# Substitutions in a minibinder against a Clostridiaceae DNA primase

A tyrosine on a helical face of the target lay against valine, leucine and lysine side chains of the starting binder, in a hydrophobic patch flanked by basic residues. The target was DNA primase from Clostridiaceae, possibly a single domain of it. All structures and binding effects here were computed, and none was measured.

Target sequence: MTKYDMTAIRYLEPGFLPLARNRKSYICPNCGSGSGKNGSGMTSRDGEYWKCWSCGLSANKVELFRIQNSLNYEEACAGILKFYGIVPTPIGETSKKSAVWLSQEEADALAVTNTGMQINTPDGEKIVSFCGLYEQDPQLYCSLIIARAEEMTRKYQKLYRACGNRLAPYAAMVYDYLGDRFDDSAYQKMRRRLESKIQICDKLRVVYLKKQEWLANQNAQAGTMRTGRSQTK

Starting binder sequence: SIEKYIEEFKELVENLNDEELLEKFLDSGDNVIKKLIVVLSLMYLDAKETSGEKIEQFIPKFEKVINKAEAQ

This is the structural model for those sequences.
Amino acid sequence: MTKYDMTAIRYLEPGFLPLARNRKSYICPNCGSGSGKNGSGMTSRDGEYWKCWSCGLSANKVELFRIQNSLNYEEACAGILKFYGIVPTPIGETSKKSAVWLSQEEADALAVTNTGMQINTPDGEKIVSFCGLYEQDPQLYCSLIIARAEEMTRKYQKLYRACGNRLAPYAAMVYDYLGDRFDDSAYQKMRRRLESKIQICDKLRVVYLKKQEWLANQNAQAGTMRTGRSQTK
Amino acid sequence: SIEKYIEEFKELVENLNDEELLEKFLDSGDNVIKKLIVVLSLMYLDAKETSGEKIEQFIPKFEKVINKAEAQ
Repeated sequence: MTKYDMTAIRYLEPGFLPLARNRKSYICPNCGSGSGKNGSGMTSRDGEYWKCWSCGLSANKVELFRIQNSLNYEEACAGILKFYGIVPTPIGETSKKSAVWLSQEEADALAVTNTGMQINTPDGEKIVSFCGLYEQDPQLYCSLIIARAEEMTRKYQKLYRACGNRLAPYAAMVYDYLGDRFDDSAYQKMRRRLESKIQICDKLRVVYLKKQEWLANQNAQAGTMRTGRSQTK
Repeated sequence: SIEKYIEEFKELVENLNDEELLEKFLDSGDNVIKKLIVVLSLMYLDAKETSGEKIEQFIPKFEKVINKAEAQ
């Protein structure tokens, strides 16, 4: 996990959150307090920790940024520094593998390895490195993961339907023929595994769509800050 | 022809992600045995993933079910 120096942002305003209606606090990213007539949103006594009295969330700005943008901790650290115009300088080992990291369950659900995937091209099968693709085109990397998650969702849903009601009578027959020592837990576990794979793929799709939005927003903000219209009016 | 059904079971287990092969077994008309083979294949794969069971260890259960189904 890459570590960043977060000292510079400790007391900055959480401008990545929308202002509440009272214009003195910020809308809570967990419950939405401060967006309407009631609720005071996020407030802070020390400028470092912010609290929502409606839902009880108490968090520093990194955690608020993480929740607002559906990021992991490392992504939130780098992203919030970029939001404030601070170059995210790693203080520990930086690994592009963490930006493309998949758990074993996620890799299994996508039918890929942790490091890459096979794709079919007109010229035959090719192996795409996740780290290599992310370095060249992070937006395309996210699109690849999203497309794969959608593909695997369709496959798992079709298998789940094929194995569902059409097989229930025959599962009952297997039980009967094996006697009372057999239970259908193996069959039902497989069906639940298909459901779990569908859920993992759907979560990955949502997470990676948000990563794409974050990357696009970060590029737009960097361009705005660097073009430097510093004068008001 | 239990030997034939064992070979079909082995083929299906190795190719359960093959939707066309799976549909051939599920769309086999009134062939109860082929549908039982699908159920047994799913159960074997669960045993393999849970405990590392080898297919040879599962064959006695497979034979018991198929022999009873043929006696019907």

That tyrosine was Tyr170. The binder, a 72-residue minibinder, met the site with helices 2, 3 and 4. Residues numbered above 72 belong to the target, and all others to the binder. Each variant was built on and compared with the current lead, initially the starting design.

## 1. Positions 40 and 46

In helix 3, leucine 40 was changed to histidine and aspartate 46 to glycine. Leu40 had touched Val174, while Asp46 had contacted Lys189 and formed a salt bridge with Arg193. The variant ranked lower and could not be placed reliably on the target. A polar ring at a hydrophobic contact, the missing charge or a helix loosened by glycine could each have contributed.

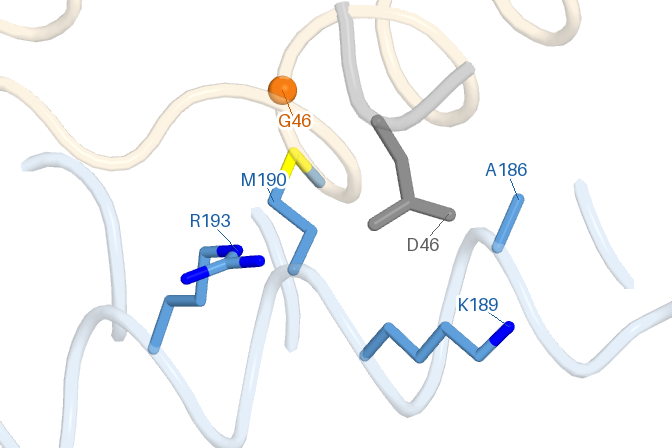
Aspartate 46 to glycine near Ala186, Lys189, Met190 and Arg193, with the old side chain gray, the new orange and target residues blue. Only one of the repeated predictions is pictured each time, with dashes for its possible hydrogen bonds; a bond that most other predictions lack is treated as absent in the text.

## 2. Positions 26 and 43

Leucine 26 in helix 2 became alanine, and methionine 43 in helix 3 became lysine. Leu26 had rested against Ala162, Arg166 and Leu167, and Met43 against Val174. The pair was predicted to impair binding severely, and its placement was uncertain. Shrinking one hydrophobic contact while charging another may have been too costly.

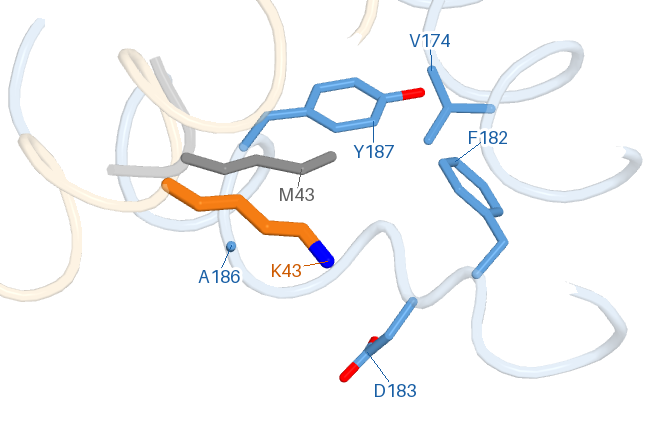
Methionine 43 to lysine, with Val174, Phe182 and Tyr187.

## 3. Positions 32 and 65

Valine 32 in helix 3 went to alanine, and valine 65 in helix 4 to isoleucine. Val32 had touched Tyr170 and Met173; Val65 had touched Val174, Tyr177 and Leu178. These substitutions were expected to hurt, and no dependable binding arrangement emerged. Though conservative, they may have left a gap or caused crowding.

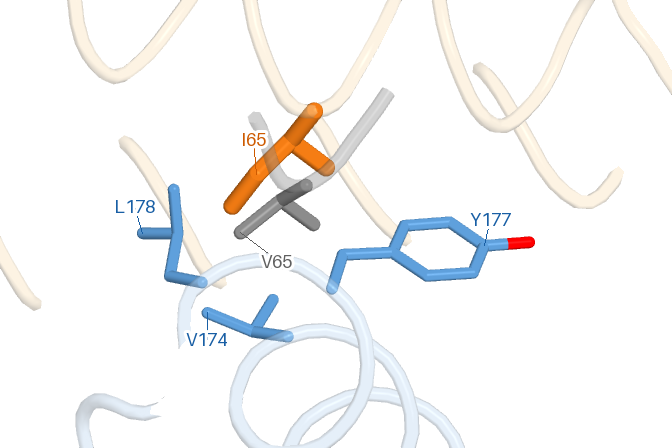
Valine 65 to isoleucine, with Val174, Tyr177 and Leu178.

## 4. Positions 39 and 43

This variant changed valine 39 to leucine and methionine 43 to arginine, both in helix 3. Val39 had nestled among Leu167, Tyr170, Ala171 and Val174, the last shared with Met43. It ranked far worse, with no trustworthy model of the complex. Leucine may have overfilled a snug space, or arginine may have suited its nonpolar surroundings poorly.

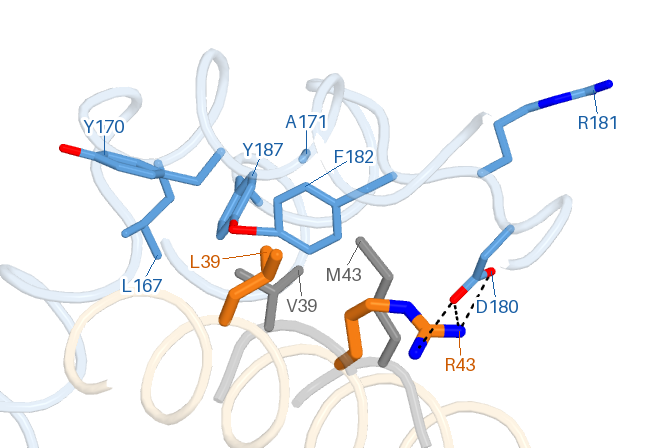
Valine 39 to leucine and methionine 43 to arginine, with Leu167, Tyr170, Ala171 and Phe182.

## 5. Positions 45 and 46

Leucine 45 and aspartate 46, in helix 3, each became lysine. Leu45 had no lasting target contact, whereas Asp46 had met Lys189 and Arg193. The variant was predicted to improve binding and became the current lead.

Lys45 stayed clear of the target, while Lys46 hydrogen-bonded to Ser185 and touched Ala186. The binder also shifted: Asp18 paired with Arg193, Glu19 traded Lys158 for Leu159 and a salt bridge with Lys197, and Leu26 left Leu167. The gain may have owed more to this repositioning than to either lysine's own contacts.

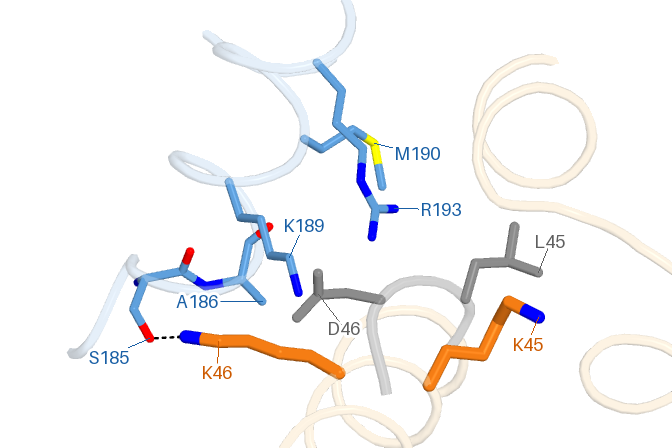
Leucine 45 and aspartate 46 to lysine, with Ser185, Ala186, Lys189 and Arg193.

## 6. Positions 23 and 69

Glutamate 23 in helix 2, salt-bridged to Lys155, was changed to glycine. Alanine 69 in helix 4, which grazed Tyr177, became phenylalanine. The result ranked worse. Gly23 only brushed Leu159, and Phe69 reached Met173. New contacts formed with Phe182 and Asp180, but Asp18 lost Arg193, Leu22 lost Leu159 and Val39 lost Val174. Those losses probably outweighed the additions.

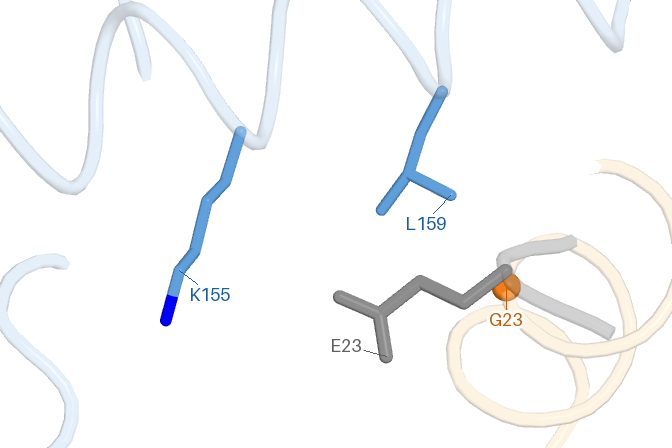
Glutamate 23 to glycine, with Lys155 and Leu159.

## 7. Positions 18 and 46

Aspartate 18 in helix 2 was lengthened to glutamate, and lysine 46 became phenylalanine. Asp18 had touched Met190 and paired with Arg193; Lys46 had met Ser185 and Ala186. The combination was predicted to be advantageous and was carried forward. Glu18 kept the same partners, as did Phe46, though without the hydrogen bond. The contacts did not explain the gain, but glutamate's greater reach and helix preference may have helped.

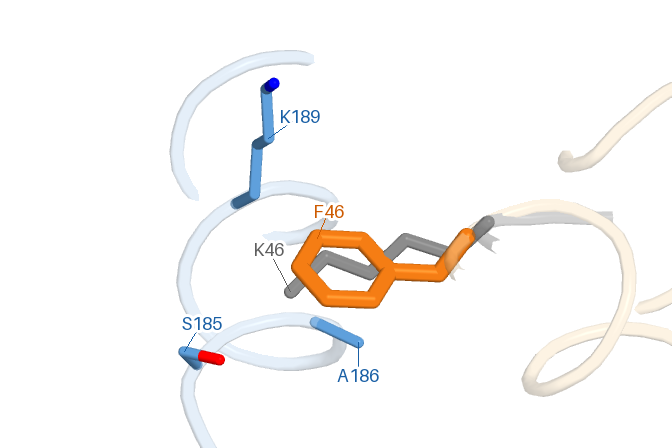
Lysine 46 to phenylalanine, with Ser185, Ala186 and Lys189.

## 8. Positions 65 and 69

In helix 4, valine 65 became tryptophan and alanine 69 became valine. Val65 had fitted against Val174, Tyr177 and Leu178, with Ala69 just reaching Tyr177. The variant was predicted to be very damaging. Trp65 exchanged Leu178 for Tyr175, and Val69 made no consistent contact. Leu42 and Phe46 gained partners, but Leu36 lost Met173, and Val39 lost Ala171 and Val174. The large indole plausibly pried helix 3 from the hydrophobic patch.

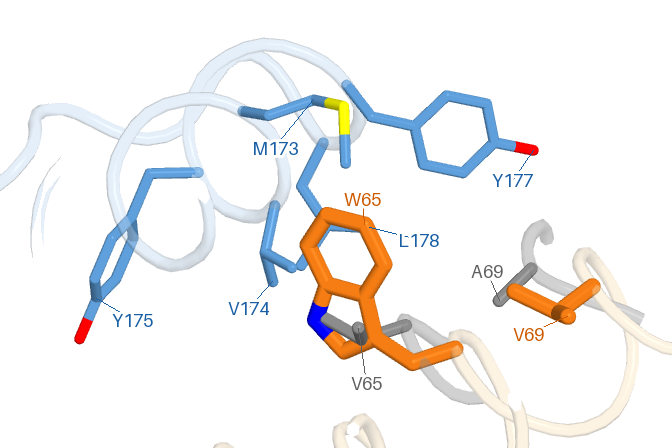
Valine 65 to tryptophan and alanine 69 to valine, with Val174, Tyr175, Tyr177 and Leu178.

## 9. Positions 7, 43 and 70

The substitutions were glutamate 7 to lysine in helix 1, methionine 43 to glutamate, and glutamate 70 to leucine in helix 4. Only Met43 had engaged the target, at Val174 and Tyr175. This variant ranked higher and became the current lead.

Glu43 lay against Tyr175 and Tyr187 and hydrogen-bonded to both. Phe46 gained Tyr187 and Met190, while Glu49 lost its salt bridge with Arg193. Lys7 and Leu70 remained off the interface. A carboxylate is a good acceptor for tyrosine hydroxyls, making Glu43 the likeliest contributor, although it was not tested alone.

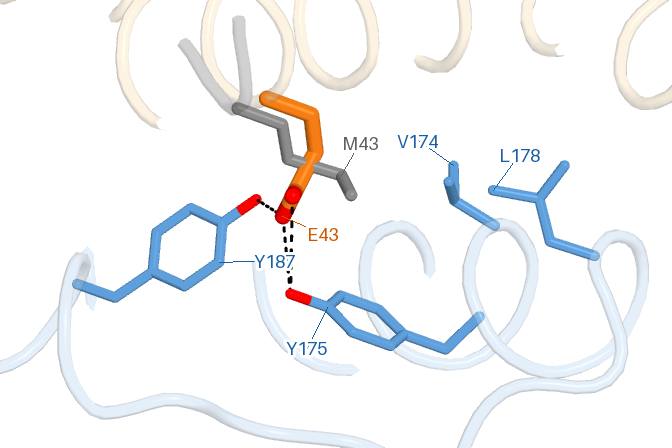
Methionine 43 to glutamate, with Val174, Tyr175 and Tyr187.

## 10. Positions 19 and 25

In helix 2, glutamate 19 became leucine and phenylalanine 25 became isoleucine. Glu19 had touched Leu159 and Leu194 and paired with Lys197; Phe25 had covered Arg166, Leu167 and Tyr170. The changes were predicted to impair binding. Leu19 touched Leu194 and Lys197 but could form no salt bridge, Ile25 retained only Arg166, and Val39 lost Leu167. Both the missing charge and the reduced coverage could have mattered.

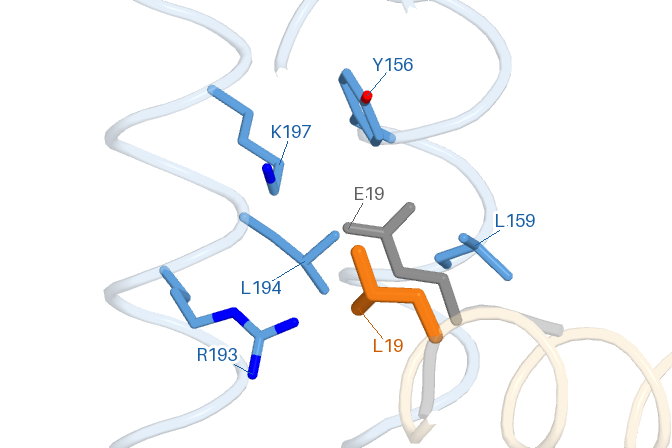
Glutamate 19 to leucine, with Leu159, Leu194 and Lys197.

## 11. Positions 43 and 71

Glutamate 43, hydrogen-bonded to Tyr175 and Tyr187, reverted to methionine. Alanine 71, off the interface in helix 4, became lysine. The variant ranked lower. Met43 returned to Val174 and Tyr175, Phe46 swapped Tyr187 and Met190 for Lys189, and Lys71 found no partner. Glu49 regained Arg193 and Lys64 hydrogen-bonded to the Leu178 backbone, but these apparently could not replace the bonds to the tyrosines.

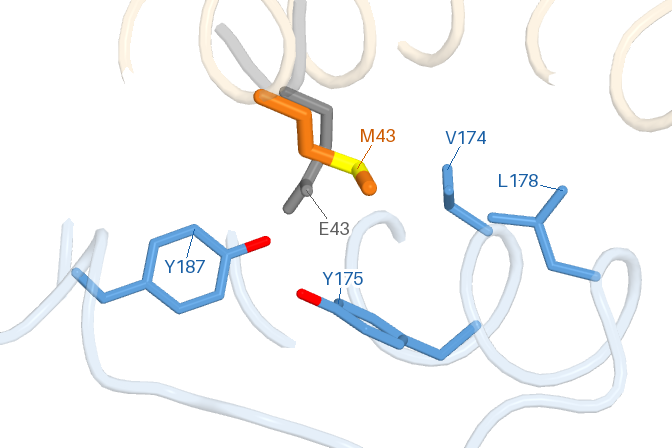
Glutamate 43 to methionine, with Val174, Tyr175 and Tyr187.

## 12. Positions 41 and 63

Serine 41 in helix 3 went to alanine, and glutamate 63 in helix 4 to valine. Neither had engaged the target. The pair was predicted to be tolerated, with essentially no change, and the current lead was kept. Both new side chains also stayed off the interface, which probably explained the indifference.

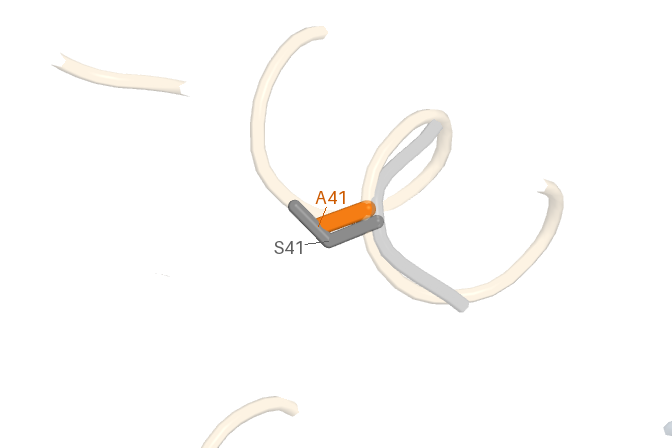
Serine 41 to alanine, with no target residue near enough to draw.

## 13. Positions 18 and 23

Glutamate 18 became methionine and glutamate 23 became aspartate, both in helix 2. Glu18 had met Met190 and Arg193, and Glu23 had met Lys155 and Leu159. This was expected to hurt. Met18 kept Met190 but gave up the salt bridge to Arg193, which paired with Glu49 instead. Asp23 still paired with Lys155 but no longer reached Leu159. Either the lost charge or the shorter chain could have been responsible.

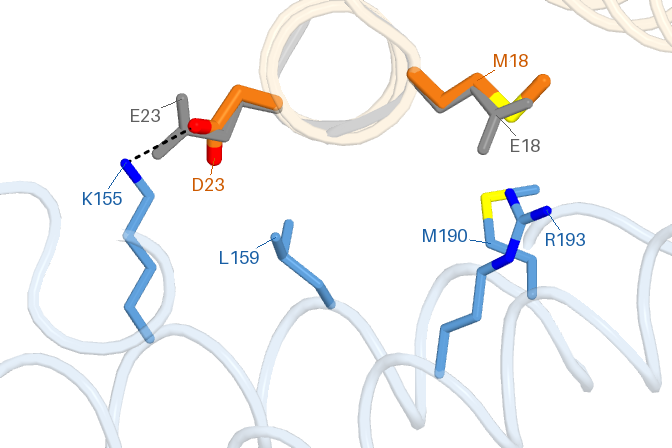
Glutamate 18 to methionine and glutamate 23 to aspartate, with Lys155, Leu159, Met190 and Arg193.

## 14. Positions 23 and 36

Glutamate 23, against Lys155 and Leu159, was changed to tryptophan. Leucine 36 in helix 3, against Tyr170 and Met173, became alanine. The variant ranked about level and was not adopted. Trp23 lost the salt bridge but spread across Lys155, Lys158 and Leu159. Ala36 only skimmed Met173, which Val32 now touched, and Glu19 lay closer against Lys197. Added packing may have offset the losses.

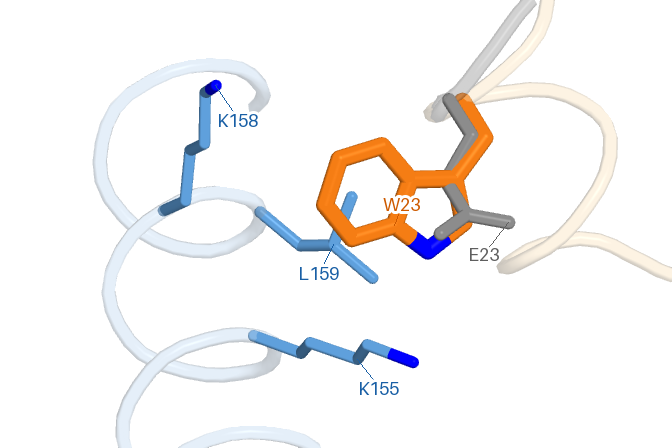
Glutamate 23 to tryptophan, with Lys155, Lys158 and Leu159.

## 15. Positions 26, 35 and 43

Leucine 26 became lysine, lysine 35 in helix 3 became alanine, and glutamate 43 became aspartate. Leu26 had touched Lys158 and Ala162, Lys35 had lain along Tyr170, and Glu43 had bridged Tyr175 and Tyr187. The variant ranked far lower, and its position on the target was unresolved. Repulsion from Lys158, an uncovered Tyr170 and an acid too short to reach both tyrosines were all possible causes.

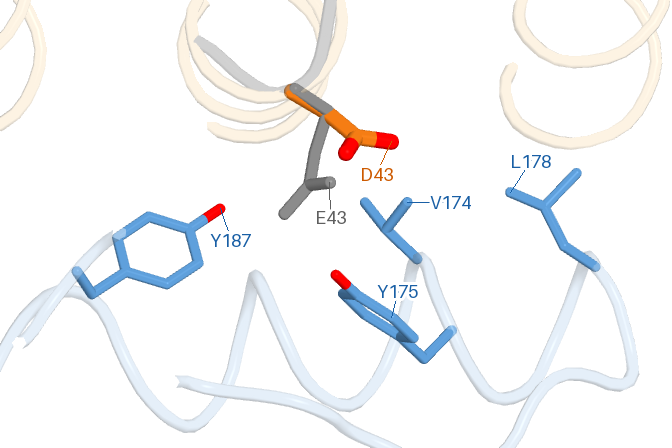
Glutamate 43 to aspartate, overlaid on the earlier design's pose, with Tyr175 and Tyr187.

## 16. Positions 22 and 43

Leucine 22 in helix 2, among Leu159, Cys163 and Met190, was changed to tyrosine. Glutamate 43, the partner of Tyr175 and Tyr187, became isoleucine. Binding was predicted to be strongly impaired. Tyr22 added Leu167, and Ile43 touched Val174 and Tyr175 without hydrogen bonding. Glu49 regained Arg193, but Glu18 lost Met190, Leu26 lost Lys158 and Val39 lost Val174. Crowding by the ring may have compounded the missing bonds.

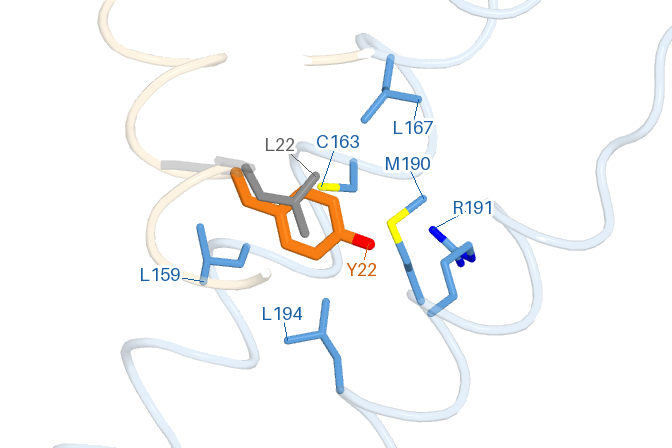
Leucine 22 to tyrosine, with Leu159, Cys163, Leu167 and Met190.

## 17. Positions 46 and 72

Phenylalanine 46 became glutamate, and the terminal glutamine 72 became aspartate. Phe46 had covered Ala186, Tyr187 and Met190, while Gln72 had grazed Tyr177. The exchange was predicted to be tolerated, with no clear gain, so the current lead stood. Glu46 kept Ala186 and formed a salt bridge with Lys189, Leu42 picked up Tyr187, and Asp72 had no stable partner. The new interactions seemed to compensate for the ring.

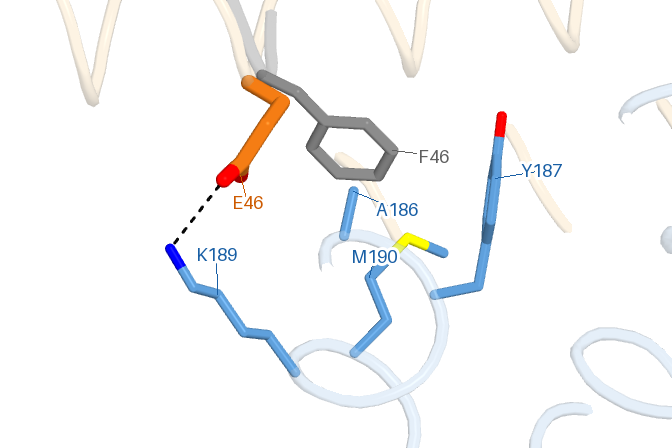
Phenylalanine 46 to glutamate, with Ala186, Tyr187, Lys189 and Met190.

## 18. Positions 43, 45 and 46

In helix 3, glutamate 43 became phenylalanine, lysine 45 became leucine and phenylalanine 46 became tyrosine. Glu43 had bonded to Tyr175 and Tyr187, Lys45 had been free of the target, and Phe46 had touched Ala186, Tyr187 and Met190. The set was predicted to be highly damaging. Phe43 lay against Ala171, Val174 and Tyr175, Tyr46 moved to Ser185, Ala186 and Lys189, and Leu45 stayed clear. Glu49 regained Arg193, while Val39 lost Val174. Replacing a hydrogen-bond acceptor with a bulky ring was the likeliest cause.

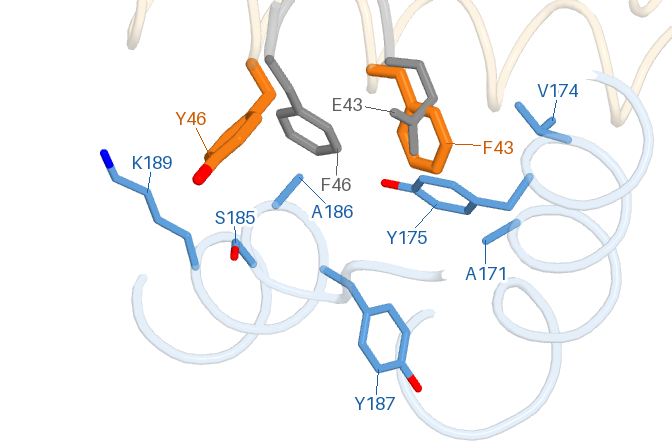
Glutamate 43 to phenylalanine and phenylalanine 46 to tyrosine, with Val174, Tyr175, Ala186 and Tyr187.

## The final design

Variant 9 was the best overall, ranking far above the start with a confidently modelled interface. It carried Lys7, Glu18, Glu43, Lys45, Phe46 and Leu70.

Final binder sequence: SIEKYIKEFKELVENLNEEELLEKFLDSGDNVIKKLIVVLSLEYKFAKETSGEKIEQFIPKFEKVINKALAQ

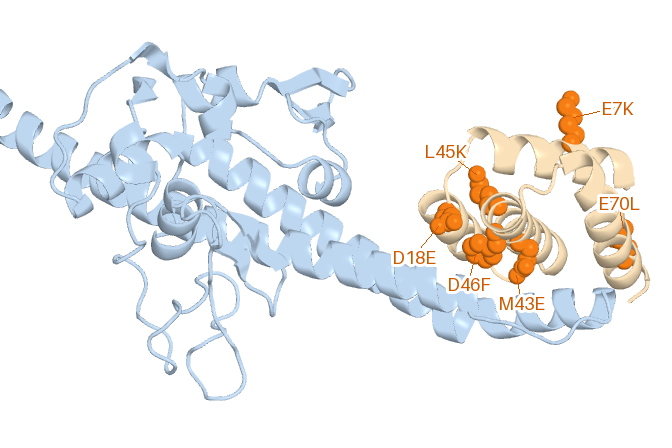
The final complex, target pale blue and binder pale orange, with side chains that differ from the start as orange spheres.

## What the predictions favored

Because substitutions came in groups, preferences at single positions were inferences. The predictions favored a close hydrophobic fit: Val39 among Leu167, Tyr170, Ala171 and Val174; Val65 against Val174, Tyr177 and Leu178; Leu22 against Leu159, Cys163 and Met190; and Phe25, Leu26, Val32 and Leu40 around them.

They also favored glutamate at 43, to hydrogen-bond with Tyr175 and Tyr187, and glutamates at 18 and 19, to pair with Arg193 and Lys197. Position 46 accepted phenylalanine or glutamate, and position 23 glutamate or tryptophan. Positions 41 and 63, off the interface, tolerated change.

The changes to avoid, by these predictions, were larger side chains at 22, 39 and 65, glycine at 23 or 46, loss of the acids at 18 and 19, and a basic, hydrophobic or shorter residue in place of Glu43.